# A nanobody against a DUF167 protein

The target is a DUF167 domain-containing protein from a Candidatus Dojkabacteria bacterium, and the sequence shown may be just one domain of it.

Target: MIINVKVTTRSRKSDVKVSDGVYLVSLKSLPFKNKANIELINTLSSYFNVSKSSIKILRGLKSRHKLVEIKQDDT

Starting nanobody (VHH): QVQLVESGGGLVQAGGSLRLSCAASGSKLSKYNTGWYRQAPGKQRELVAAINSLGKLLYADSVKGRFTLSRDNAKNTVYLQMNSLKPEDTAVYYCNVLGRRDYWGQGTQVTVSS

Structure prediction before any mutation:
Amino acid sequence: MIINVKVTTRSRKSDVKVSDGVYLVSLKSLPFKNKANIELINTLSSYFNVSKSSIKILRGLKSRHKLVEIKQDDT
Amino acid sequence: QVQLVESGGGLVQAGGSLRLSCAASGSKLSKYNTGWYRQAPGKQRELVAAINSLGKLLYADSVKGRFTLSRDNAKNTVYLQMNSLKPEDTAVYYCNVLGRRDYWGQGTQVTVSS
Repeated sequence: MIINVKVTTRSRKSDVKVSDGVYLVSLKSLPFKNKANIELINTLSSYFNVSKSSIKILRGLKSRHKLVEIKQDDT
Repeated sequence: QVQLVESGGGLVQAGGSLRLSCAASGSKLSKYNTGWYRQAPGKQRELVAAINSLGKLLYADSVKGRFTLSRDNAKNTVYLQMNSLKPEDTAVYYCNVLGRRDYWGQGTQVTVSS
């Protein structure tokens, strides 16, 4: 499954919402791209209850607007 | 393989209600991320409501408070109760199961007249 994500940093808590077909993900981290991207993967992993390796940022590594692939293995 | 059968669509007046069903076979829905998506003519498919394998719910802002997703594990079925329907809710509604690849039902038409 491929989703559109918009990231907000410096939030009080991690959260996931959906508006207009976009996943709005709030992160606690500062807007440093490496830390924010790691927290994004962790937040989505927890939200979807899938492994971190099941989540791949396809586009927008340096942008608030990202294209993300999510899979769930049948184990 | 998971097989999905959607039902419960139809024509309804604005302010009315419909209940969509998605019956699954081939695997237990409770193990997967499951959701309802919709696609109106000329628009991209969008998430309406989802439930993860732990039972956590997510709703699109446009339907929050009007639509309720539920899961009956004994019947291996997910439901979408749609209340206070608006003409803007007119779309084909699809059931989805997240796996190694996306699995989609054939869709059920919901038409809301003014």

The target's site includes strand residues Met1, Val18, Tyr23 and Ile70, helix residues Tyr47 and Phe48, and loop residues Asn49 and Lys71 through Asp74. Numbering runs sequentially along each chain, without an antibody scheme.

All structures here are computer models, and every binding outcome is a prediction drawn from them. Each variant mutates the binder and is compared with the parent sequence, the best design so far.

## CDR3 and its neighboring loops

Q: Is p.Leu98His + p.Arg100His likely to make the binder stickier?

A: No, likely far less sticky. In the parent's CDR3, Leu98 packs against target Met1, Ile70, Lys71 and Gln72, while Arg100 hydrogen-bonds to target Gln72, backbone to backbone. The variant has no reliable pose. Polar histidine may suit Leu98's greasy surroundings poorly.

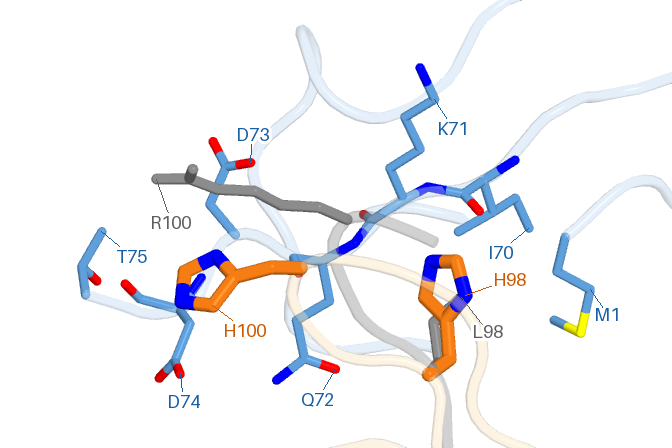
The p.Leu98His + p.Arg100His variant overlaid on the parent's pose near target Met1, Ile70 and Gln72, with old side chains gray, new ones orange and target residues blue. These views use one predicted model apiece and draw its polar contacts as dashes; the text counts only contacts that most of the models share.

Q: Could you tell me whether p.Leu54Lys + p.Leu98Pro tends to improve or spoil binding?

A: It is predicted to spoil it badly. The parent's Leu54, in CDR2, rests on target Asn49, but this variant cannot be placed with confidence. Proline at 98 offers less reach and may distort CDR3.

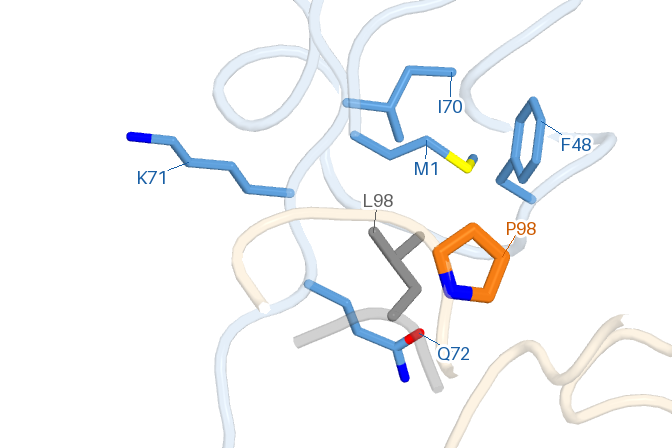
The p.Leu98Pro mutation overlaid on the parent's pose, near target Met1, Phe48 and Ile70.

Q: What is your best estimate of how p.Lys31His + p.Leu98Gln affects binding?

A: It weakens it greatly, by this estimate, and the pose is uncertain. The parent's Lys31, in CDR1, bonds to target Gln72 through its backbone, which histidine could also do. Suspicion therefore falls on a polar amide replacing leucine.

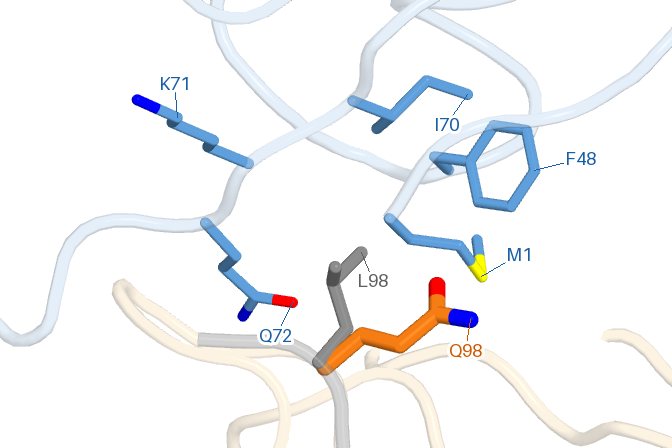
The p.Leu98Gln mutation overlaid on the parent's pose, near target Met1, Phe48 and Ile70.

Q: Is p.Leu57His + p.Leu58Glu harmful or helpful?

A: Very harmful, the modeling suggests, with no dependable pose. In the parent's CDR2, Leu57 only grazes target Tyr47, whereas Leu58 lies against target Val18, Tyr23 and Tyr47. That hydrophobic surface probably accepts a charge poorly.

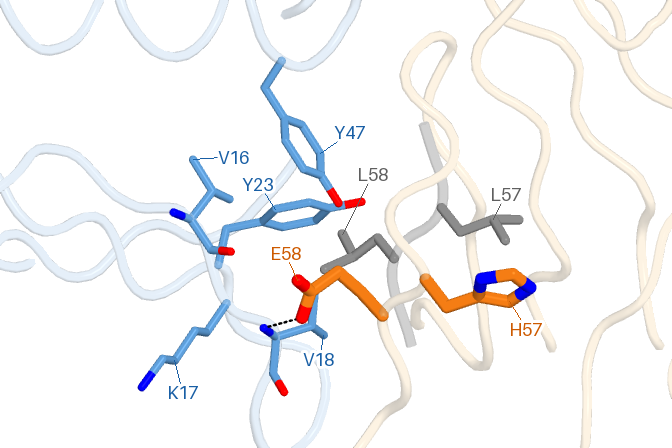
The p.Leu57His + p.Leu58Glu mutations near target Val18, Tyr23 and Tyr47.

Q: Is p.Leu54Ala + p.Leu98Val an upgrade?

A: No, more of a predicted sidegrade, so the parent stays. Val98 still packs on target Met1 and Ile70 but no longer on Lys71 or Gln72, and binder Asn33 loses its backbone bond to target Gln72. Ala54 hardly reaches target Asn49, though binder Asn52 now packs there. Keeping position 98 hydrophobic may be what preserves the fit.

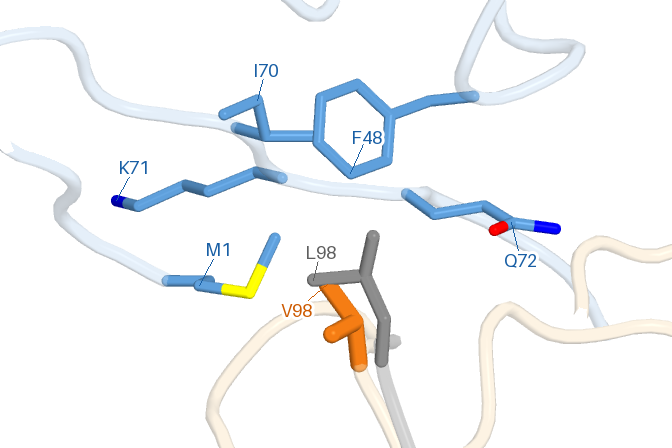
The p.Leu98Val mutation near target Met1, Phe48 and Ile70.

## The helix face and the Gln72 loop

Q: What does p.Asn33Tyr + p.Leu98Met do to binding?

A: It enhances predicted binding and becomes the parent sequence. In CDR1, Asn33 bonded to target Gln72 and the Phe48 backbone. Tyr33 instead packs against target Met1, Tyr47 and Phe48, and hydrogen-bonds to Tyr23 and Tyr47. Met98 contacts target Met1, Phe48 and Ile70, and binder Tyr103 gains a bond to target Asp74 as Tyr32 loses one. The ring and flexible methionine may together fill this hydrophobic patch better.

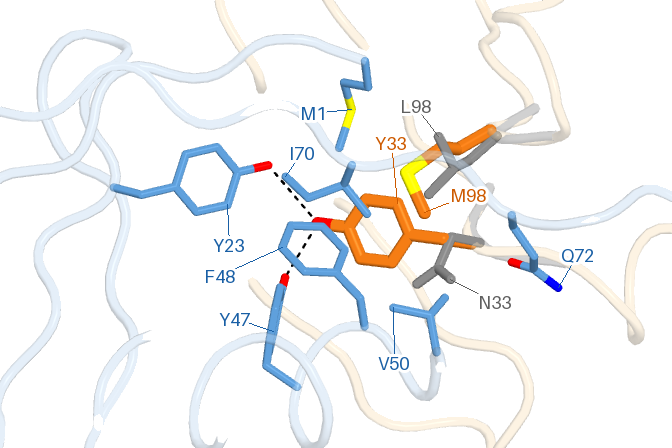
The p.Asn33Tyr + p.Leu98Met mutations near target Met1, Tyr23, Tyr47, Phe48 and Ile70.

Q: Is p.Leu54Thr + p.Tyr103Ser likely to make the binder stickier?

A: No, likely much less sticky, with no trustworthy pose. Serine keeps a hydroxyl but is probably too short to reach target Asp74 as Tyr103 does from CDR3. Threonine beside target Asn49 could also contribute.

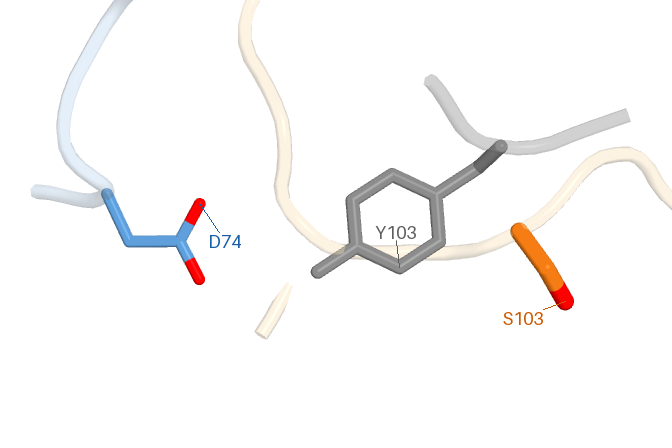
The p.Tyr103Ser mutation near target Asp74.

Q: Would p.Met98Asp + p.Tyr103His tend to improve or spoil binding?

A: It is expected to spoil it severely, and the model settles on no clear arrangement. Aspartate would put a charge against target Met1, Phe48 and Ile70, while histidine may fall short of target Asp74.

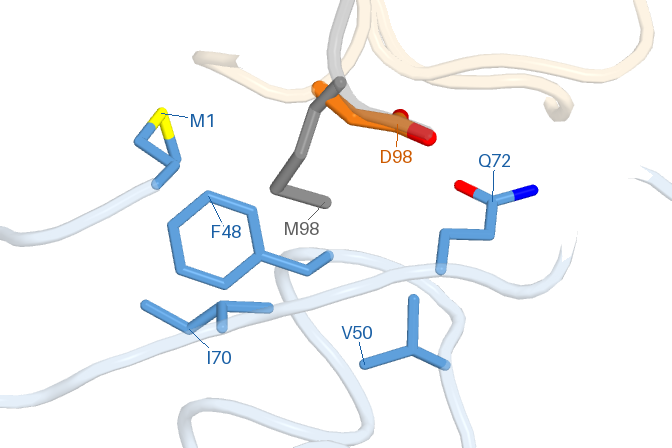
The p.Met98Asp mutation overlaid on the parent's pose, near target Met1, Phe48 and Ile70.

Q: Would you estimate that p.Leu54Asn + p.Gly99Tyr strengthens, weakens or preserves binding?

A: It weakens it sharply, by this estimate, leaving the pose unresolved. The parent's Gly99 pairs its backbone with that of target Gln72, and a bulky ring may obstruct so close an approach. Asn54 also replaces the leucine touching target Asn49.

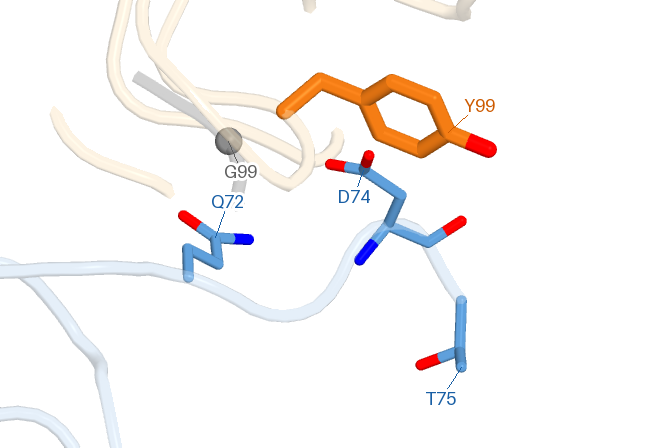
The p.Gly99Tyr mutation overlaid on the parent's pose, near target Gln72 and Asp74.

Q: Is p.Tyr32Phe + p.Arg100Ser harmful or helpful?

A: Helpful, according to the prediction, and both mutations carry forward. Tyr32 packed on target Asp74, and Phe32 covers Gln72 as well. Ser100 keeps the backbone pairing with target Gln72 and bonds to Asp74 with its side chain, where Arg100 used its backbone. A short hydroxyl plausibly suits this carboxylate, though either mutation could account for the gain.

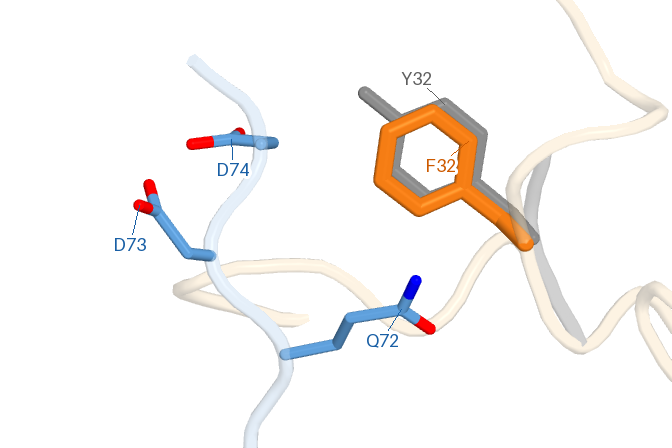
The p.Tyr32Phe mutation near target Gln72, Asp73 and Asp74.

## Around target Met1 and Tyr47

Q: Is p.Ala50Ser + p.Asp102Ser an upgrade?

A: No, a predicted downgrade. In CDR2, Ser50 hydrogen-bonds to target Tyr47, which alanine only brushed. In CDR3, however, Ser102 gives up Asp102's packing on target Met1. The binder shifts, and its Phe32 leaves target Gln72 and Asp74. New contacts, including a salt bridge from binder Lys56 to target Asp15, apparently do not compensate.

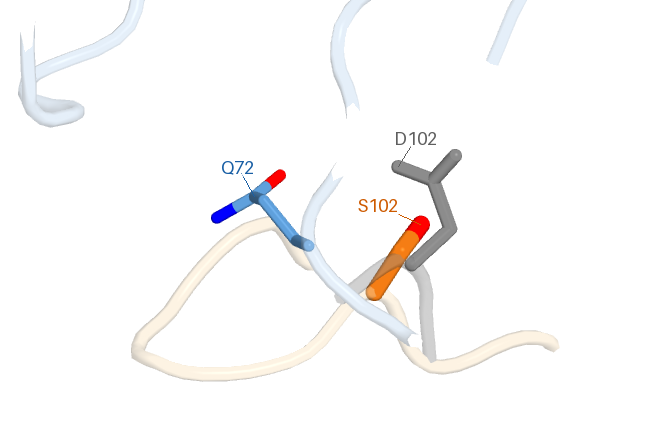
The p.Asp102Ser mutation near target Gln72, with the parent overlaid on the new pose.

Q: What does p.Tyr33Asn + p.Leu58Ile do to binding?

A: It greatly impairs predicted binding, and no convincing pose emerges. Restoring asparagine removes the ring lying against target Met1, Tyr47 and Phe48. Isoleucine branches closer to the backbone and may fit target Val16, Val18 and Tyr47 less well than Leu58.

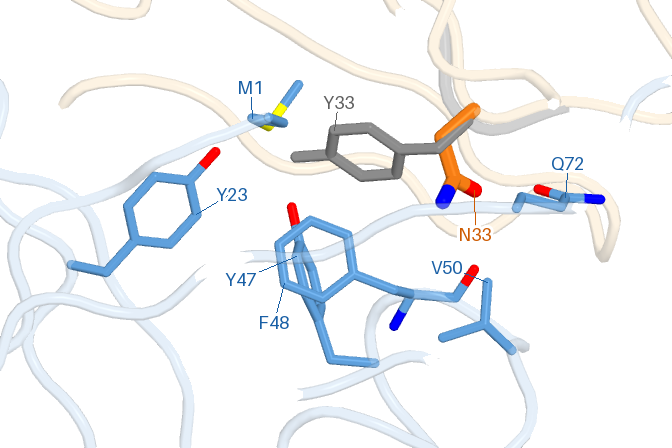
The p.Tyr33Asn mutation overlaid on the parent's pose, near target Met1, Tyr47 and Phe48.

Q: Is p.Leu58Val + p.Gly99Pro likely to make the binder stickier?

A: No, likely far less sticky. Shorter Val58 retains target Val18 but loses Val16 and Tyr47. Pro99, which has no backbone NH to donate, loses the pairing with target Gln72. The pose shifts, and binder Lys31 trades its bond to target Gln72 for one to Asn49.

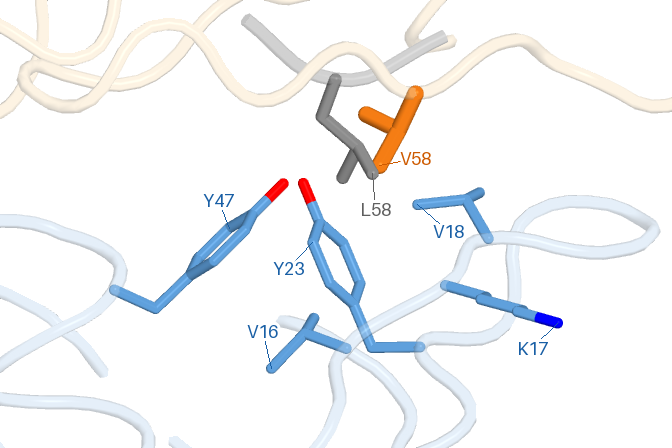
The p.Leu58Val mutation near target Val16, Val18 and Tyr47.

Q: Could you say whether p.Gly99Tyr + p.Asp102Met tends to improve or spoil binding?

A: It is predicted to spoil it badly, without a credible pose. Tyrosine again may crowd the backbone pairing at target Gln72, and methionine replaces the aspartate resting on target Met1.

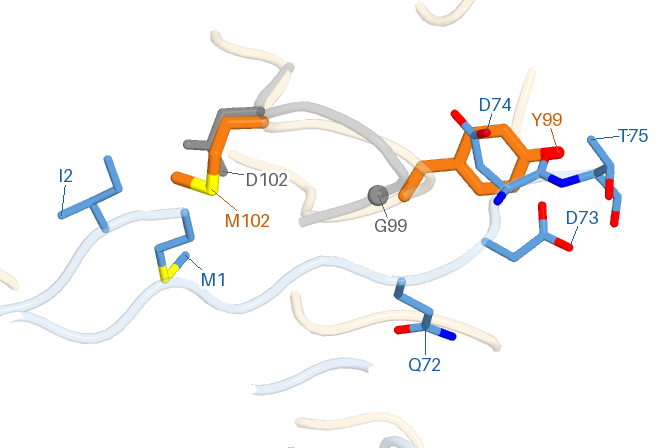
The p.Gly99Tyr + p.Asp102Met variant overlaid on the parent's pose, near target Met1, Gln72 and Asp74.

Q: What is your best estimate for p.Leu54Ala + p.Asn96Tyr?

A: It strengthens binding, by this estimate, and becomes the parent sequence. Ala54 still packs on target Asn49. In CDR3, Tyr96 lies against target Met1, which asparagine scarcely reached. Framework Tyr37 takes over from Tyr33 in packing on target Met1 and bonding to Tyr23, and Tyr33 also loses its bond to target Tyr47. Aromatic cover for Met1 is a plausible cause, although the two mutations are not separated.

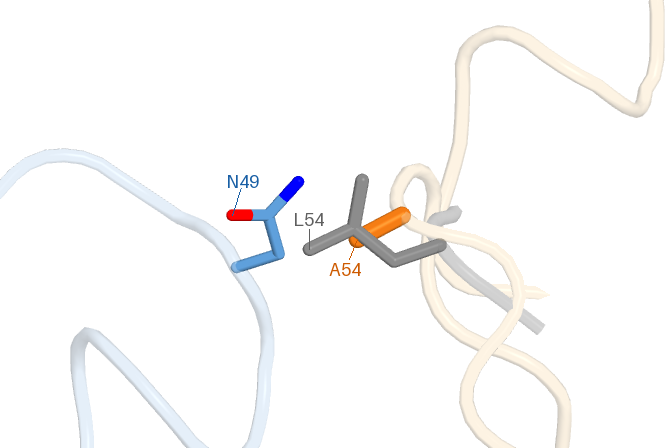
The p.Leu54Ala mutation near target Asn49.

## CDR1 and CDR3 along the target's tail

Q: Is p.Tyr33Trp + p.Tyr103Phe harmful or helpful?

A: Very harmful, by the prediction, and the binder's placement is doubtful. Tryptophan may be too large for Tyr33's space beside target Phe48, and phenylalanine lacks the hydroxyl that Tyr103 offers target Asp74.

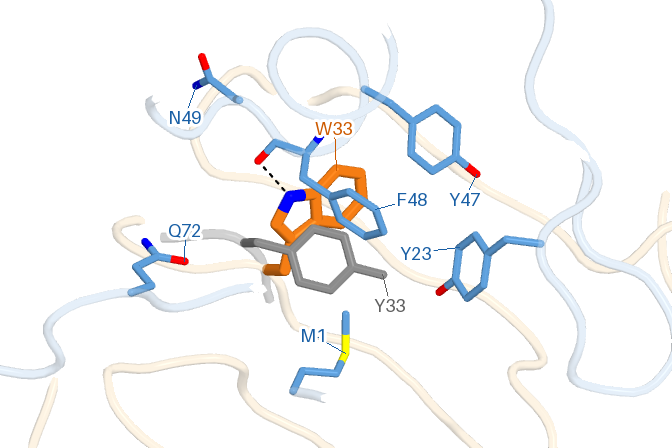
The p.Tyr33Trp mutation near target Tyr47, Phe48 and Gln72.

Q: Is p.Phe32Lys + p.Asp102Phe an upgrade?

A: No, a large predicted downgrade. Lys32 forms a salt bridge with target Asp73 in place of the ring's packing on Gln72 and Asp74. Phe102 touches target Met1 but cannot make aspartate's bond to its backbone. The pose shifts, and binder Tyr37 loses target Met1 and Tyr23, so the charge pair seems poor compensation.

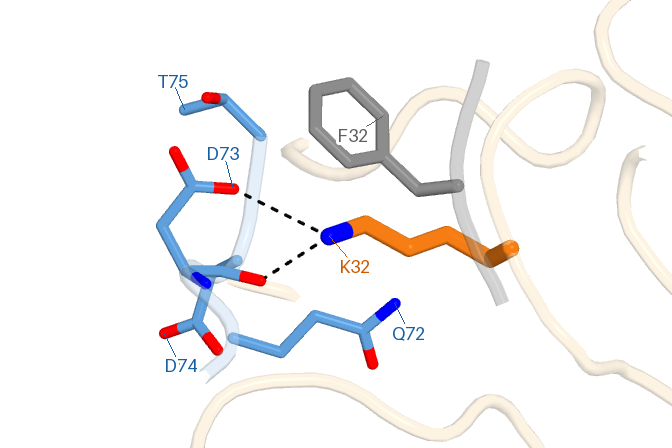
The p.Phe32Lys mutation near target Gln72, Asp73 and Asp74.

Q: What does p.Tyr96Phe + p.Gly99Pro do to binding?

A: It severely impairs predicted binding. Phe96 only skims target Met1, and binder Tyr37 loses target Met1 and Tyr23, although binder Tyr33 regains them. Pro99 touches target Asp74 but again forfeits the backbone pairing with Gln72, a likely part of the cost.

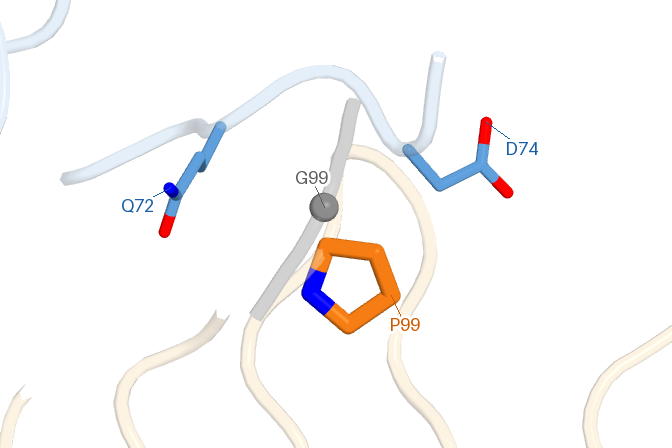
The p.Gly99Pro mutation near target Gln72 and Asp74.

Q: Is p.Lys31Arg + p.Phe32Tyr likely to make the binder stickier?

A: No, likely about unchanged, and the parent stays. Arg31 keeps the backbone bond to target Gln72, and Tyr32 packs on target Gln72 and Asp74 as phenylalanine does.

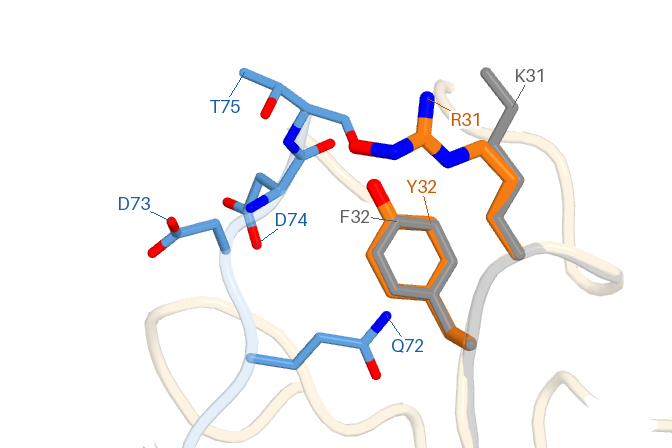
The p.Lys31Arg + p.Phe32Tyr mutations near target Gln72 and Asp74.

## What the target wants

The best design carries p.Tyr32Phe + p.Asn33Tyr + p.Leu54Ala + p.Asn96Tyr + p.Leu98Met + p.Arg100Ser. It is predicted to bind far better than the start, with a confidently modeled interface.

Final nanobody: QVQLVESGGGLVQAGGSLRLSCAASGSKLSKFYTGWYRQAPGKQRELVAAINSAGKLLYADSVKGRFTLSRDNAKNTVYLQMNSLKPEDTAVYYCYVMGSRDYWGQGTQVTVSS

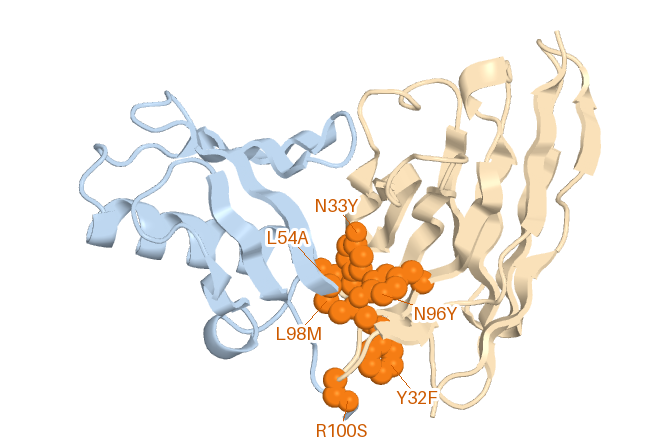
The final complex, with the target pale blue, the binder pale orange and side chains that differ from the start as orange spheres.

The predictions favor hydrophobic cover for target Met1, Phe48 and Ile70, supplied by binder Met98 and tyrosines 33, 37 and 96. Along target Gln72 and Asp74, they favor an aromatic ring at binder position 32, backbone pairing through Gly99 and Ser100, and hydroxyls at 100 and 103. Binder Asp102 holds the backbone of target Met1, Leu58 rests on target Tyr47, and alanine suffices at 54.

Because mutations come in pairs, individual blame remains an inference. Still, the predictions argue against polar or charged residues at 98, proline at 98 or 99, bulk at 99, and replacing Leu58, Asp102 or Tyr103. They also disfavor gaining a salt bridge at the expense of the existing packing and backbone bonds.